The starting design is a 91-residue minibinder that lays its first and third helices against the catalytic subunit of a bacterial molybdopterin synthase.

Target sequence: MPVSITREPIDLMALRQRAMHPQAGAVLIFCGDIRNHSDNQSVDKLEYESHESMALNQMNQVVEEASRHWPMHYVEVIHRLGTMEIMECSIAIAVSTSHRADAYEASRFIIDTVKRSVPIWKKEYFSDGQTSWSEGSEAGSVKEGGISSK

Starting binder sequence: GISKKEDKEFQKEEDALVDKFSDLMDRALKIFLRPKAPESKKARKTVIKDLEKFIKEFKKFLKKFPNHPEREKAGMRLKYAQKQLKMLKAL

The predicted pose of the binder on its target:
């Protein structure tokens, strides 16, 4: 199945291995990692949550639509839920294509569409002890979502 | 905090709204995946209307349970619905 949700650390080397294909001249891996700050506040850790069956179904639809536009030899999307430390990977996208242009375009479409449309929300644990629920993504420059998503 | 009766009522009402939310997010996603398609243009007005109705229903639900410990987390669905509504209107 090209899309999965896990509560375990994402094994990026295994993902890289699965994405190899004899006809693929390009393999692109995108990693969305946890940063140590949000809107000028220090963040110690994050917790991601979603309605898993809905999120899984929607991420599959995103990948299916990408497949209609770009021929891919391999595609896999892994989203991690649960509590994560700084620098851990919350989402990984692997795309294999014959040449690099399709890999960049497909990967960009998948991550942007997932971030825009798939309901995954996060709880940020700030260094001052505050916590807040917010949207799992920031739409452009417009602030949406929870109280302390800044 | 809250009684067992209040907690059961919260869960029952939330479950019904979750089904509506899932349907609306799926319908919105289909429009965003192919915004210029004729079926997306036809569906956009109806999805906007249904999202506006859902938002009003969800706000009433949250007002009914101001002290439920899961209220803030449940409210993330309202925020996502409001985001989708704004994005659909901007198409």

Helix 1 follows a target helix, setting binder Phe21 and Met25 against target Met54 and the nearby loop residue Pro119, and binder Leu29 and Leu33 along the stretch from target Gln58 to Glu65. On helix 3, binder Met76 and Tyr80 cover a surface that includes target Trp121 and Trp133, with Tyr80 also hydrogen bonding to the backbone of target Ile120 and Gly136. All structures and binding effects here are computed and would need confirmation by experiment.

The first variant, K86Y on helix 3, leaves predicted affinity essentially unchanged. Lysine forms a salt bridge with target Glu144, whereas tyrosine finds no lasting partner, and binder Met25 loses contact with target Pro119. The salt bridge appears dispensable, and the starting design remains the baseline.

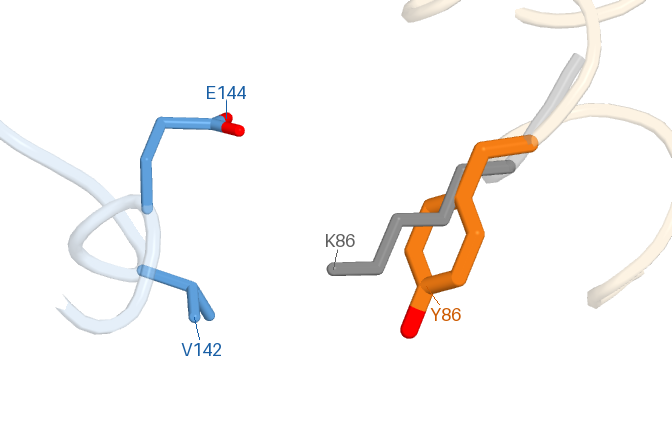
K86Y is shown near target Val142 and Glu144, with the old side chain gray, the new one orange and target residues blue. In every panel, a dashed line is a polar contact in that particular model; the description keeps to bonds found in a majority of the models.

E72A, earlier in the same helix, is predicted to be tolerated, without gain. Glutamate rests against target Trp133, which the short alanine only grazes. A new hydrogen bond from binder Asp26 to target Asn57 may offset the loss. Glu72 stays.

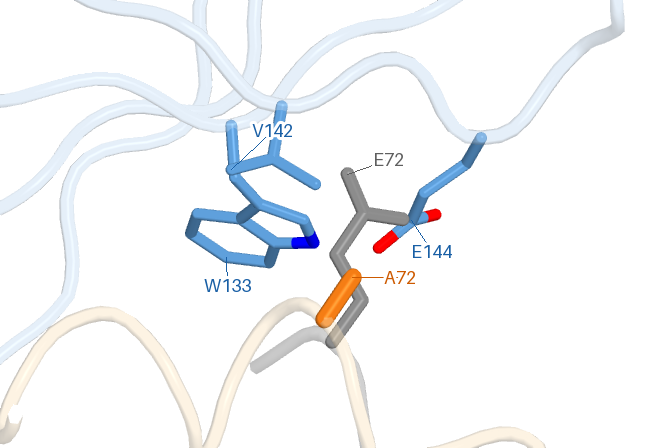
E72A is shown with target Trp133, Val142 and Glu144.

The helix 3 mutation Q84F is computed to be favorable. Glutamine hydrogen bonds to the backbone of target Arg116; phenylalanine gives up that bond and lies against target Ser117 and Pro119. Aromatic rings pack well on proline, and covering this surface is plausibly worth more than a hydrogen bond for which water competes. On helix 1, binder Val18 now meets target His51, and binder Asp26 bonds to target Asn57. This variant becomes the baseline.

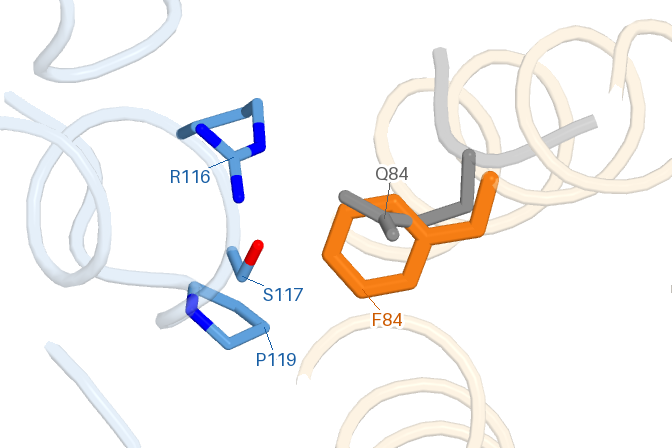
Q84F is shown with target Arg116, Ser117 and Pro119.

With M25S, in helix 1, predicted affinity is higher. Methionine touches target Met54 and Pro119 and uses its backbone to hydrogen bond with target Gln58. Serine gives up the packing but still bonds to Gln58, and hydrogen bonds appear from binder Ser22 to target His51 and from binder Lys30 to target Gln61. A small polar residue may let the helix settle better against these polar partners. Ser25 joins Phe84 in the baseline.

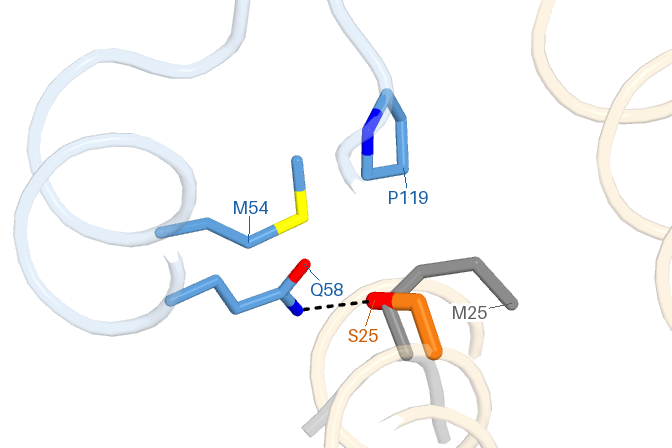
M25S is shown with target Met54, Gln58 and Pro119.

R77K exchanges one basic residue for another on helix 3 and is computed to be neutral. Both lie against target Trp121. Lysine also touches and hydrogen bonds to target His51, but binder Ser22 loses its bond to that histidine, suggesting an even trade. Arg77 is retained.

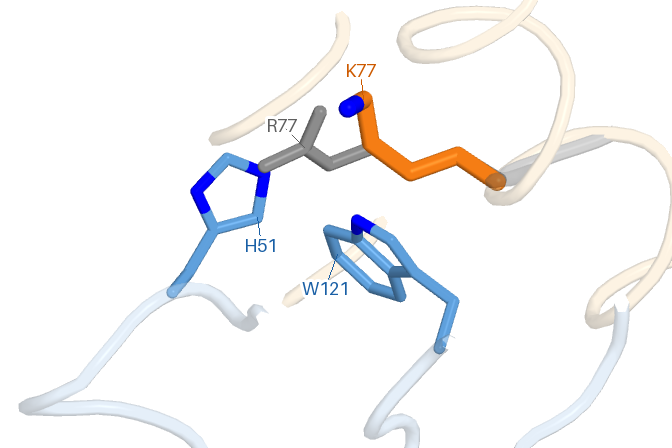
R77K is shown with target His51 and Trp121.

The helix 1 variant D26T is about as likely to bind as the baseline, by the model. Aspartate hydrogen bonds to target Asn57 and Gln61, while threonine bonds to target Gln58. Binder Leu29 shifts from target Gln61 to Val62, and binder Lys30 loses its bond to Gln61. This amide-rich patch seems to accept more than one polar arrangement. The baseline keeps Asp26.

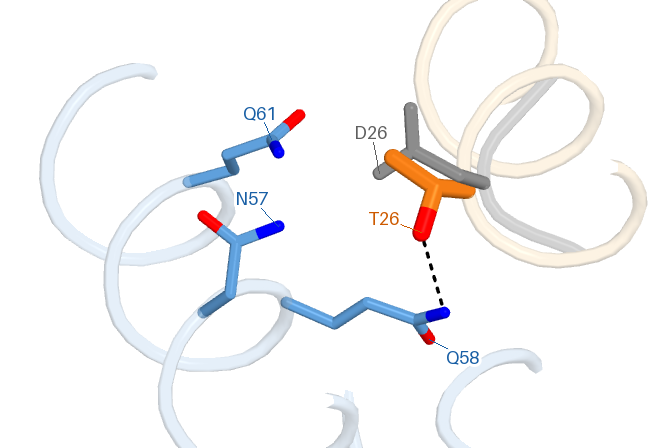
D26T is shown with target Asn57, Gln58 and Gln61.

A16V, also in helix 1, is expected neither to help nor to hurt. Neither alanine nor the bulkier valine makes sustained contact with the target, so the added hydrophobic surface has no partner there. The mutation is set aside.

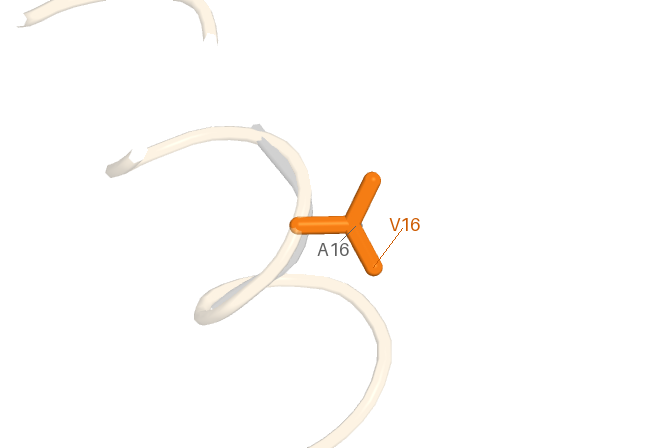
A16V is shown with no target residue close enough to draw.

For K83R in helix 3, predicted affinity holds level. In the baseline, lysine hydrogen bonds to the backbone of target Arg116 and pairs with target Glu135. Arginine preserves both interactions and also reaches the backbone of target Lys115, while binder Lys79 replaces binder Met76 against Glu135. Either cation apparently serves, and Lys83 stays.

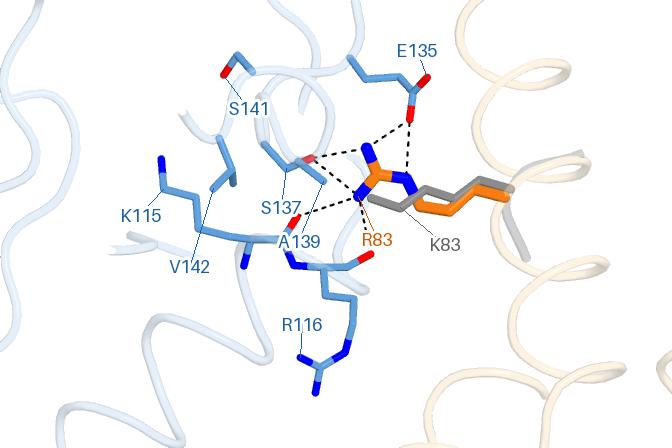
K83R is shown among target residues including Lys115, Arg116, Glu135 and Ser137.

K79A, one turn away, is predicted to be tolerated but brings no advantage. Lysine only brushes target Glu135, and alanine has no persistent contact, so there is probably little to lose by shortening it. The baseline is unchanged.

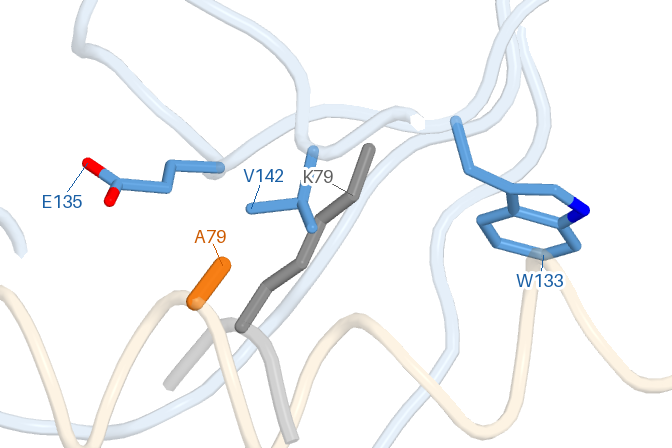
K79A is shown with target Trp133, Glu135 and Val142.

The computed effect of K73R, early in helix 3, is negligible. Arginine maintains lysine's packing against target Trp133 and extends to target Glu49. Despite the opposite charges, that added contact is not a salt bridge, which may limit its value. Lys73 is kept.

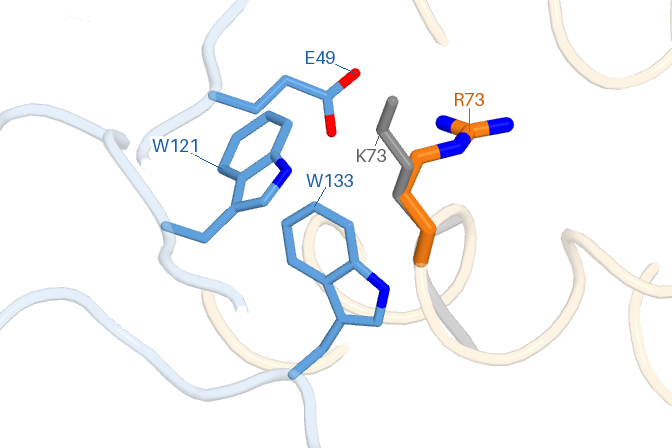
K73R is shown with target Glu49, Trp121 and Trp133.

S25I, in helix 1, is predicted to be severely damaging. Isoleucine reaches target Pro119 but lacks serine's hydrogen bond to target Gln58. Binder Lys30 also loses its bond to target Gln61, and binder Leu33 parts from target Val62. The rigid, beta-branched side chain may hold the helix away from its best position. That reading fits all three residues tried here: small serine fares best, flexible methionine less well, and isoleucine brings a large penalty. Ser25 remains.

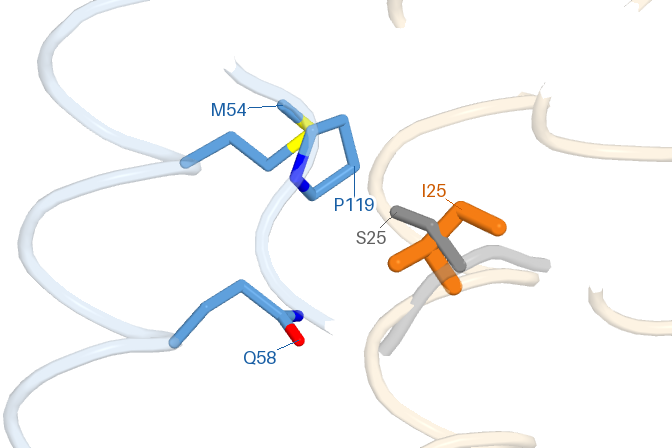
S25I is shown with target Met54, Gln58 and Pro119.

M76N on helix 3 leaves the design about equally likely to bind, by the model. Methionine spans target Trp121, Trp133, Ser134 and Glu135, whereas asparagine retains only Trp121. Binder Lys79 gains a hydrogen bond to the backbone of target Trp133, perhaps compensating for the lost packing. Met76 is carried forward.

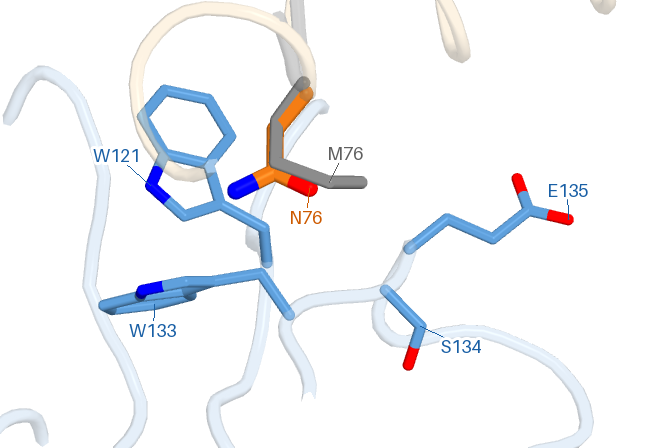
M76N is shown with target Trp121, Trp133, Ser134 and Glu135.

K73N removes a charge from helix 3 and is computed to be neutral. Like lysine, asparagine lies against target Trp133, and it adds a hydrogen bond to target Trp121. Meanwhile binder Glu72 loses its bond to the Trp133 backbone, and binder Tyr80 its packing against target Ile120. A positive charge seems unnecessary here, though the baseline retains lysine.

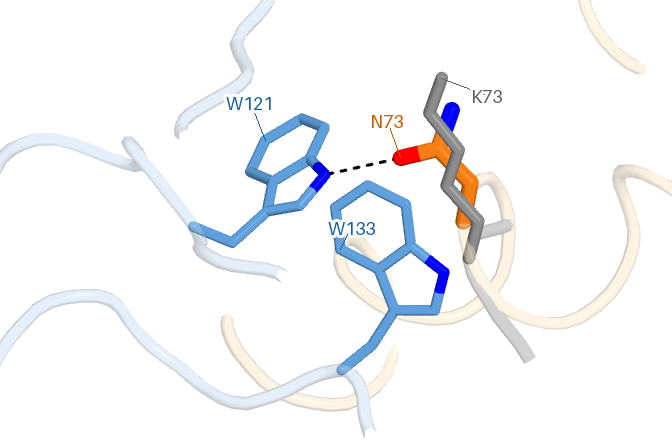
K73N is shown with target Trp121 and Trp133.

At the end of helix 3, A90L makes no appreciable difference to predicted affinity. Leucine, like alanine, fails to settle against the target, so its extra bulk appears to go unused. It is not adopted.

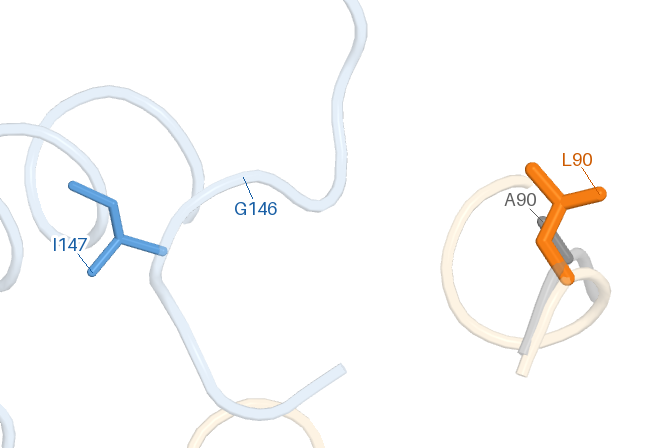
A90L is shown with target Gly146 and Ile147.

A90K, at the same position, is expected to leave binding much as it is. Unlike alanine, lysine forms a salt bridge with target Glu144. Ion pairs at an interface's rim often barely repay the cost of shedding water, which could explain both this result and that of K86Y. Ala90 stays.

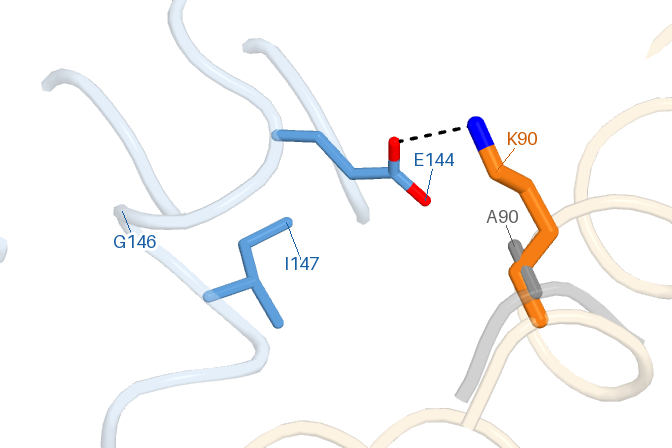
A90K is shown with target Glu144, Gly146 and Ile147.

L91P, at the binder's C terminus, is predicted to be tolerated with no benefit. Neither residue holds a contact with the target, and beyond the helix proline probably has little structure to disturb. Leu91 is retained.

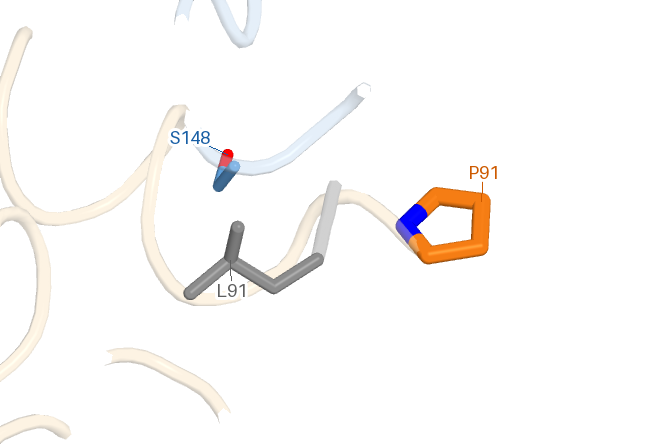
L91P is shown with target Ser148.

The best design overall combines Q84F and M25S. Its predicted affinity is far higher than that of the start, and its interface is modelled with confidence.

Final binder sequence: GISKKEDKEFQKEEDALVDKFSDLSDRALKIFLRPKAPESKKARKTVIKDLEKFIKEFKKFLKKFPNHPEREKAGMRLKYAQKFLKMLKAL

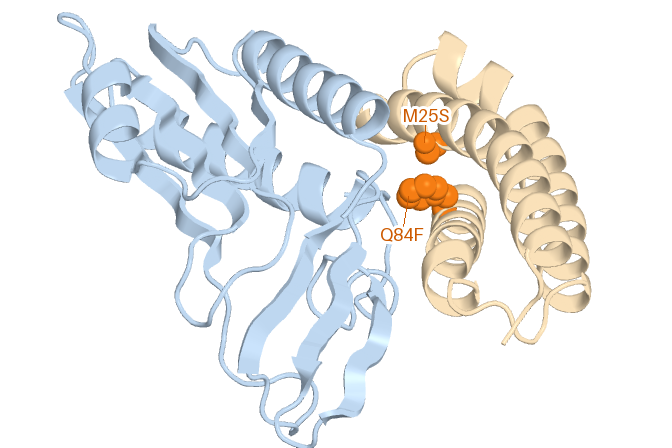
The final complex is shown with the target pale blue, the binder pale orange and the side chains changed by M25S and Q84F as orange spheres.

Against this target, the predictions favor aromatic packing around target Pro119, supplied by binder Phe21, Tyr80 and Phe84, together with a small polar residue at binder position 25, facing target Gln58. Along helix 1, binder Ser22, Asp26 and Lys30 provide hydrogen bonds, while Leu29 and Leu33 provide nonpolar packing. Binder Phe21, Tyr80 and these leucines are never varied, so their importance is inferred from contacts alone.

Binder positions 72, 73, 76 and 77, which face the target's tryptophans, tolerate the substitutions tried, and position 83 accepts lysine or arginine beside target Glu135. Little is expected from salt bridges to target Glu144 or from added bulk at binder positions 16 and 90. The main thing to avoid is a large hydrophobic side chain at binder position 25, especially a branched one such as isoleucine.